Biochemist: Which surface of the target, thioredoxin from Geodia cydonium, does this 76-residue minibinder cover?

The target sequence is MVNFLKTKADFDQALKDAGDKLVVIDFTASWCGPCQRIAPKYVEMAKEFPDVIFYKVDVDENDETAEAEKIQAMPTFKFYKSGKALSDYVQGANEAGLREKIKKNK

The starting binder is DEEELREHARELVRRFRRRGINRRQRRRLLIRFRVYRENGYDGFVEFLFEAVEEEEDPDLYRFVLEAYEEFEREEQ

Backbone model:
């Protein structure tokens, strides 16, 4: 199970708590078909990479975070280490690309 | 399906009423138009305007219309 970060404050605290571990965040929405189709695979990846921290942000319920993180397409997967966004990201329901980026950055 | 898209449109209008209309909400609406267009949910726009018109709120109507016009320009 992958938890939603409900607020900007929760998002900031989660990044702080992660230390130097890789954090992956799935920016998603309930109305977004491709977002929902990749969701089971995202859960599988959370099990596949137990040393990586996984979260979700619903762009409608946590719109402050989505705005601050400049989300312009969905789904978008962003990566974080030591409280900072990495330059790598994945746009679209690209399962293979997402696994590759996780392996690269973990 | 068509009834699901109608409910999505109604939920969106309720969110606009609850959270207000602003630059952030406009940007997110543009993203939603794009996702639905790309996934073949072309009817969403009509249902959104139906839901907006039921509110009888000219500012909300203008907000949605301006967002849709911007979306159409970007698709050019």
């Amino acid at each position: 199970m992958v938890n939603f970060l409900k607020t900007k404050a929760d998002f900031d605290q989660a990044l702080k708590d992660a230390g130097d571990k890789l954090v992956v965040i799935d920016f998603t929405a309930s109305w977004c078909g491709p977002c929902q189709r990749i969701a089971p695979k995202y859960v599988e990846m959370a099990k596949e990479f137990p040393d990586v921290i996984f979260y979700k942000v619903d762009v409608d319920e946590n719109d402050e975070t989505a705005e601050a993180e400049k989300i312009q397409a969905m789904p978008t997967f962003k990566f974080y280490k030591s409280g900072k966004a990495l330059s790598d990201y994945v746009q679209g329901a690209n399962e293979a690309g997402l696994r590759e980026k996780i392996k690269k950055n973990k | 399906d068509e009834e699901e898209l109608r409910e999505h449109a109604r939920e969106l209008v309720r969110r606009f009423r609850r959270r207000g209309i602003n630059r952030r909400q406009r940007r997110r609406l543009l993203i939603r138009f794009r996702v639905y267009r790309e996934n073949g949910y072309d009817g969403f726009v009509e249902f959104l305007f139906e839901a907006v018109e039921e509110e009888e709120d000219p500012d909300l109507y203008r907000f949605v219309l301006e967002a849709y016009e911007e979306f159409e320009r970007e698709e050019q």

Structural biologist: It covers the target's W31 loop and nearby P34, an acidic stretch from D60 to E67, and the loop around Q72. Binder helix 2 supplies most contacts, and helix 1 the rest. Every structure and outcome here is computed, with nothing measured.

Biochemist: What do R28L and N39E do together in the binder?

Structural biologist: They give a large predicted gain and become the baseline. On helix 2, R28 only grazes target V59 and D63, whereas leucine settles against nonpolar V59. E39 keeps asparagine's contact with target P34 and adds a salt bridge to target R37. Several other salt bridges shift. Better packing and charge pairing could both help, but this mutant cannot separate them.

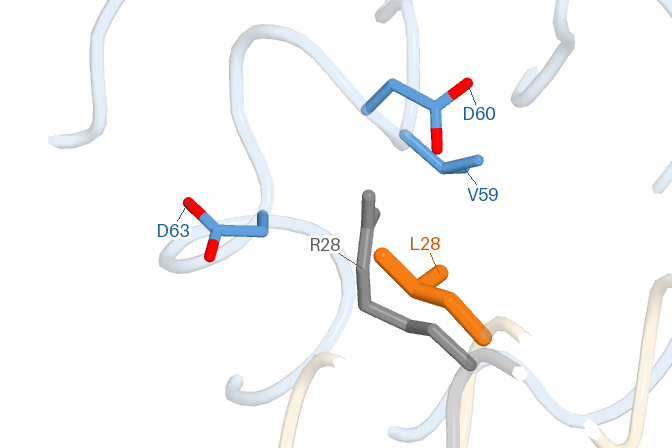
R28L near target V59, D60 and D63, with the old side chain gray, the new one orange and target residues blue. Throughout, dashed lines are the polar contacts of just the one model drawn; the text goes by what most predictions agree on, which may be fewer bonds.

Biochemist: And V35A, on the same helix?

Structural biologist: The modelled interaction gets weaker, so valine stays. It touches target W31, C32 and P34, while alanine keeps only W31. The smaller side chain probably leaves this nonpolar patch underfilled.

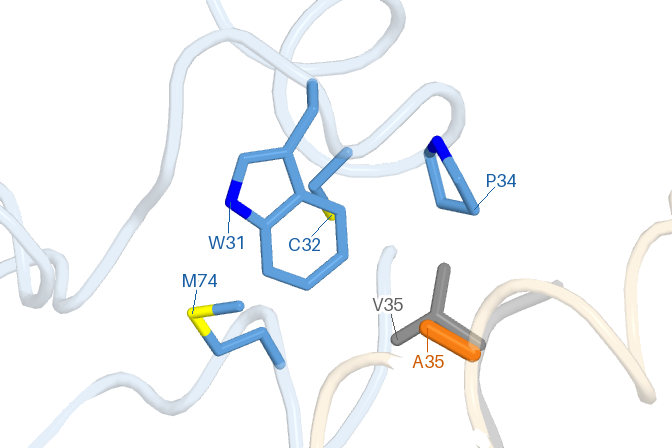
V35A beside target W31, C32, P34 and M74.

Biochemist: What about R15K, on helix 1?

Structural biologist: Predicted binding is essentially unchanged, and the baseline keeps arginine. R15 rests against target D60, and lysine forms a salt bridge with it, so either positive side chain seems acceptable.

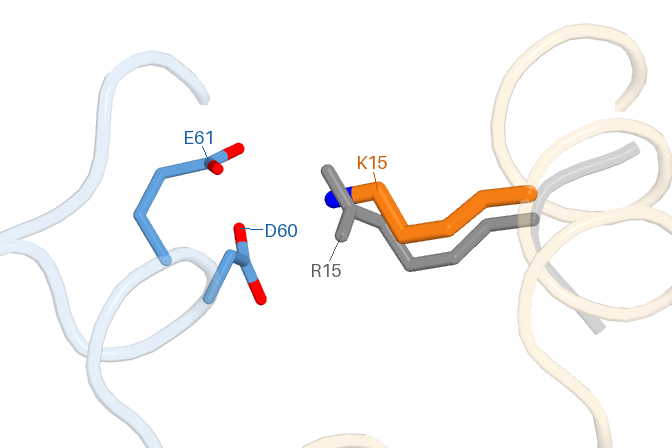
R15K beside target D60 and E61.

Biochemist: How does Y61L fare?

Structural biologist: It makes little predicted difference and is not kept. Neither residue at this helix 4 position holds a contact with the target. Binder R19 and R24 pick up salt bridges to target D63, without evident benefit.

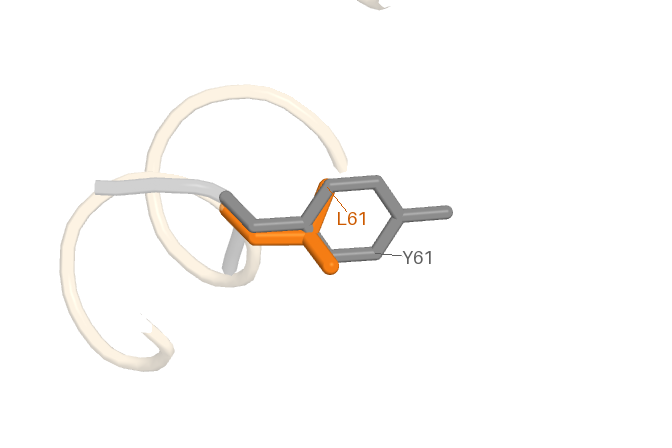
Y61L, with no target residue close enough to draw.

Biochemist: Suppose R32G accompanies V35A?

Structural biologist: That brings a large predicted loss, and the baseline stands. On helix 2, R32 lies against target W31, which glycine only skims. A35 merely brushes target P34 and M74, giving up valine's packing, and binder Y36 loses W31 too. Helix 1 gains contacts, apparently without compensating. The loss exceeds that of V35A alone, suggesting that R32G adds to it.

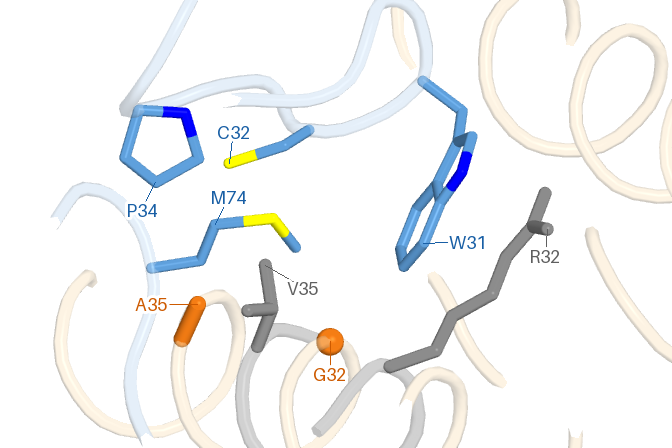
R32G and V35A near target W31, C32, P34 and M74.

Biochemist: What happens with R24H and R27F, early in helix 2?

Structural biologist: The pair is expected to reduce affinity sharply and is dropped. R24 lies along target D63, E64 and E67, forming a salt bridge with E67. Histidine hydrogen-bonds to E67 and the D63 backbone, but lacks that bridge. F27 meets target I71 and Q72, where arginine scarcely reaches I71. Removing two positive charges near an acidic surface may outweigh the new contacts, though neither change is isolated.

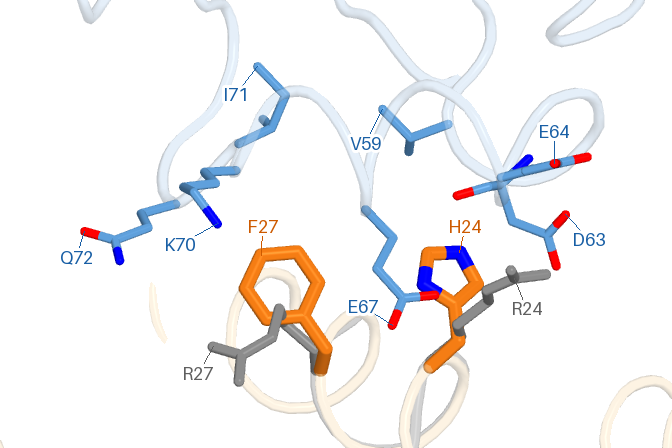
R24H and R27F with target residues including D63, E64, E67, I71 and Q72.

Biochemist: And Q25K with Y41E?

Structural biologist: This mutant shows a predicted gain and becomes the baseline. Position 25 on helix 2 only brushes target D63 before and after, and loop position 41 has no lasting target contact either way. Lysine may suit the acidic surroundings, but the contacts don't explain the gain.

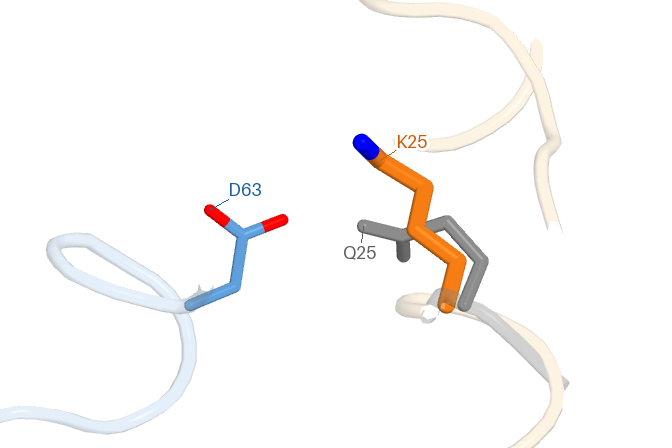
Q25K near target D63.

Biochemist: What comes of R15W plus R34P?

Structural biologist: The modelled interaction gets much weaker, so neither is kept. In the baseline, R15 hydrogen-bonds to the backbone of target D60 and pairs with target E61, while R34 on helix 2 hydrogen-bonds to the backbone of target Q72. The mutant cannot be placed reliably, so its contacts are unknown, and either change could be responsible.

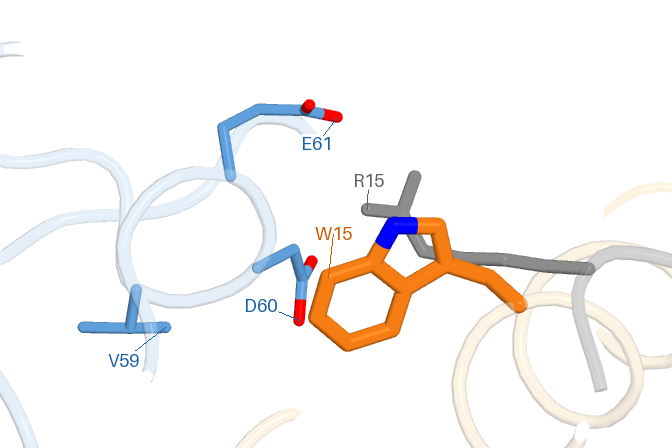
R15W laid onto the earlier design's pose, near target V59, D60 and E61.

Biochemist: And R34P alone?

Structural biologist: It suffices for a large predicted loss, again with an uncertain placement, and R34 stays. Proline cannot donate arginine's hydrogen bond to target Q72, and it probably also distorts the main contact helix.

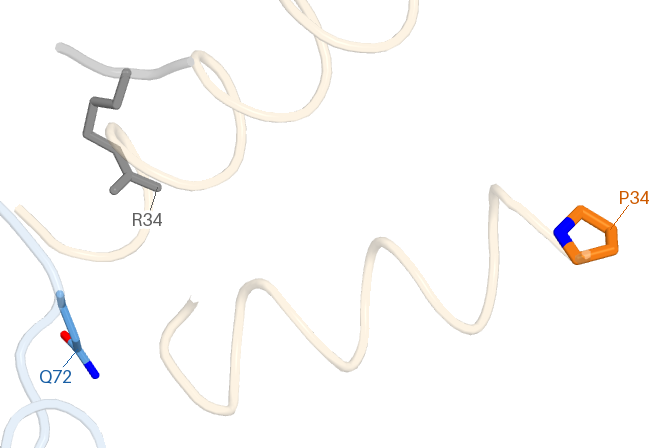
R34P laid onto the earlier design's pose, near target Q72.

Biochemist: What does R32G do by itself?

Structural biologist: Expected affinity falls steeply, so the baseline holds. No dependable bound arrangement emerges. Glycine removes the long side chain lying against target W31, and its flexibility may loosen helix 2 as well.

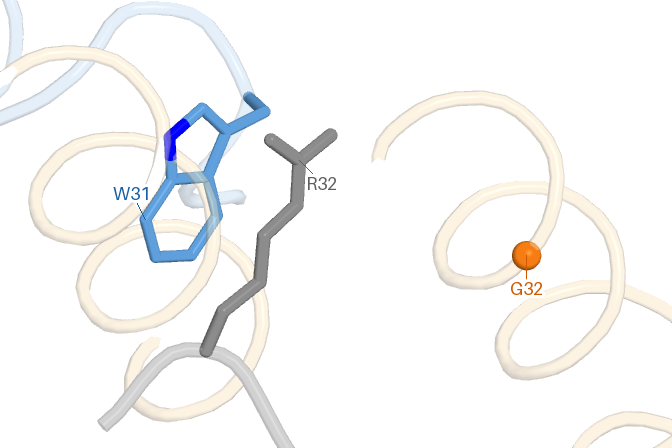
R32G laid onto the earlier design's pose, near target W31.

Biochemist: How about V35S?

Structural biologist: It gives a predicted loss, and valine remains. Like alanine, serine keeps target W31 but loses C32 and P34. Binder I31 also loses target M74. Both replacements suggest that this site needs valine's nonpolar bulk.

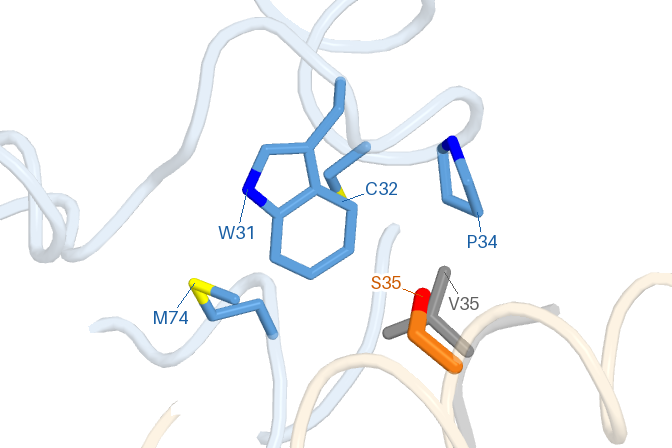
V35S beside target W31, C32, P34 and M74.

Biochemist: What about L12A, on helix 1?

Structural biologist: It is expected to enhance affinity and joins the baseline. Neither leucine nor alanine consistently touches the target, so the contacts leave this result unexplained.

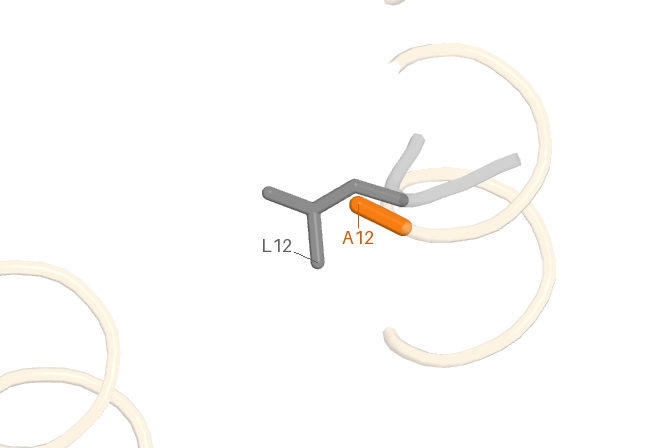
L12A, with no target residue close enough to draw.

Biochemist: And R15A combined with R32G?

Structural biologist: The predicted loss is large, and both are discarded. The binder has no trustworthy position on the target. Alanine cannot reproduce R15's polar links to target D60 and E61, and glycine has no side chain to offer target W31. Since R32G is already so damaging alone, the cost of R15A is unclear.

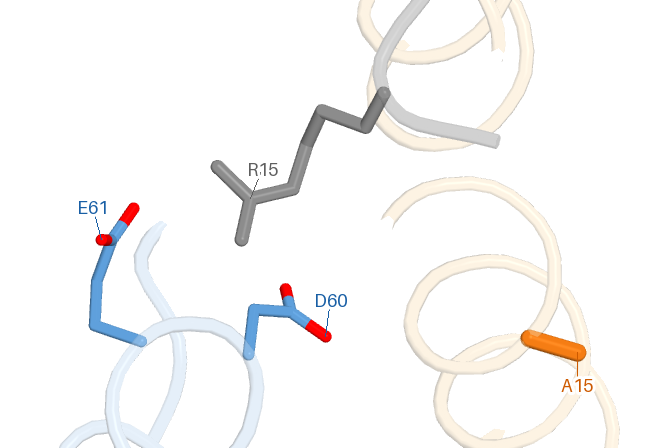
R15A laid onto the earlier design's pose, near target D60 and E61.

Biochemist: What follows from E39H?

Structural biologist: The modelled interaction weakens, so glutamate stays. Histidine still touches target P34 but loses the salt bridge to target R37. This single change suggests that the negative charge matters here.

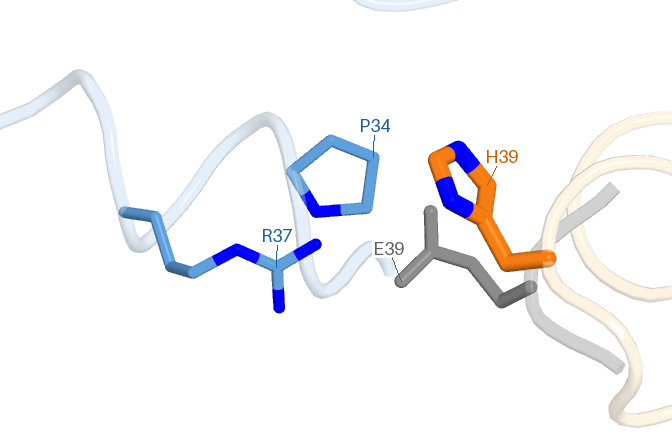
E39H beside target P34 and R37.

Biochemist: How do H8W and R19Y fare, both on helix 1?

Structural biologist: Predicted affinity stays about level, and the baseline is retained. H8 contacts target W31, and tryptophan reaches S30 as well. Tyrosine gives up R19's salt bridge to target E61, and binder R15 loses its packing against target D60. The effects may cancel, or each may be small.

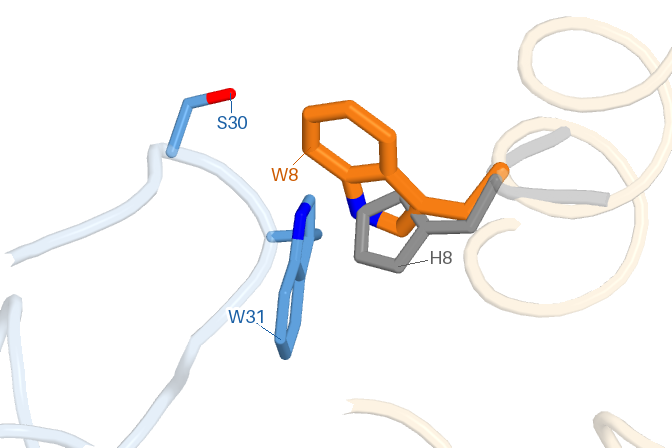
H8W beside target S30 and W31.

Biochemist: And R32Q with R34D?

Structural biologist: They are expected to reduce affinity greatly and are not carried forward. Glutamine still lies against target W31, but aspartate loses R34's hydrogen bond to target Q72. Binder Y36 trades its packing against W31 for a hydrogen bond to that residue's backbone. The lost Q72 bond and a more negative helix facing an acidic target are plausible causes, but the two changes cannot be separated.

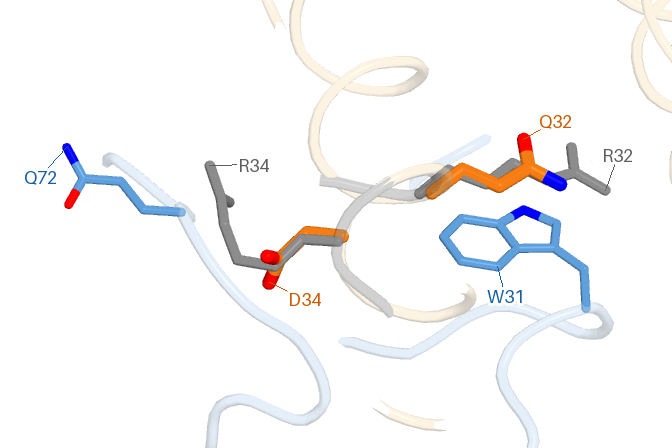
R32Q and R34D near target W31 and Q72.

Biochemist: Which design comes out best overall?

Structural biologist: The one carrying L12A, Q25K, R28L, N39E and Y41E, with a large predicted gain over the start and a confidently modelled interface.

Its sequence is DEEELREHAREAVRRFRRRGINRRKRRLLLIRFRVYREEGEDGFVEFLFEAVEEEEDPDLYRFVLEAYEEFEREEQ

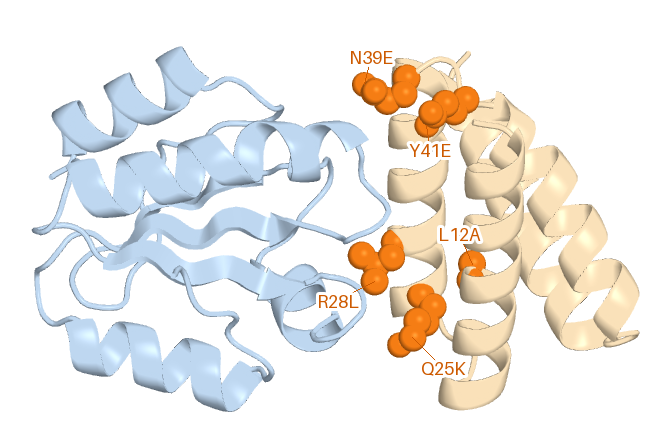
The whole final complex, with the target pale blue, the binder pale orange and side chains that differ from the start as orange spheres.

Biochemist: So what does this target want from a binder?

Structural biologist: The predictions favor an intact helix 2 with nonpolar contacts flanked by matching charges. Binder L28 meets target V59, and I31 lies along target Q72, A73 and M74. Binder H8, R32, V35 and Y36 gather around target W31, with V35 also reaching P34. Single changes support arginine over glycine at 32, valine over smaller residues at 35, and glutamate over histidine at 39, opposite target R37. They also support arginine over proline at 34, where it bonds to the backbone of target Q72.

Along the target's acidic stretch, the models favor positive side chains: binder R15 and R19 pair with E61, R23 and R24 with E67, and K25 with D63 in the final complex. There is some latitude, since lysine is tolerated at 15, as is R19Y alongside H8W.

The predictions argue against glycine at 32, proline at 34, shrinking V35, removing the negative charge at 39, and stripping pairs of arginines from helix 2.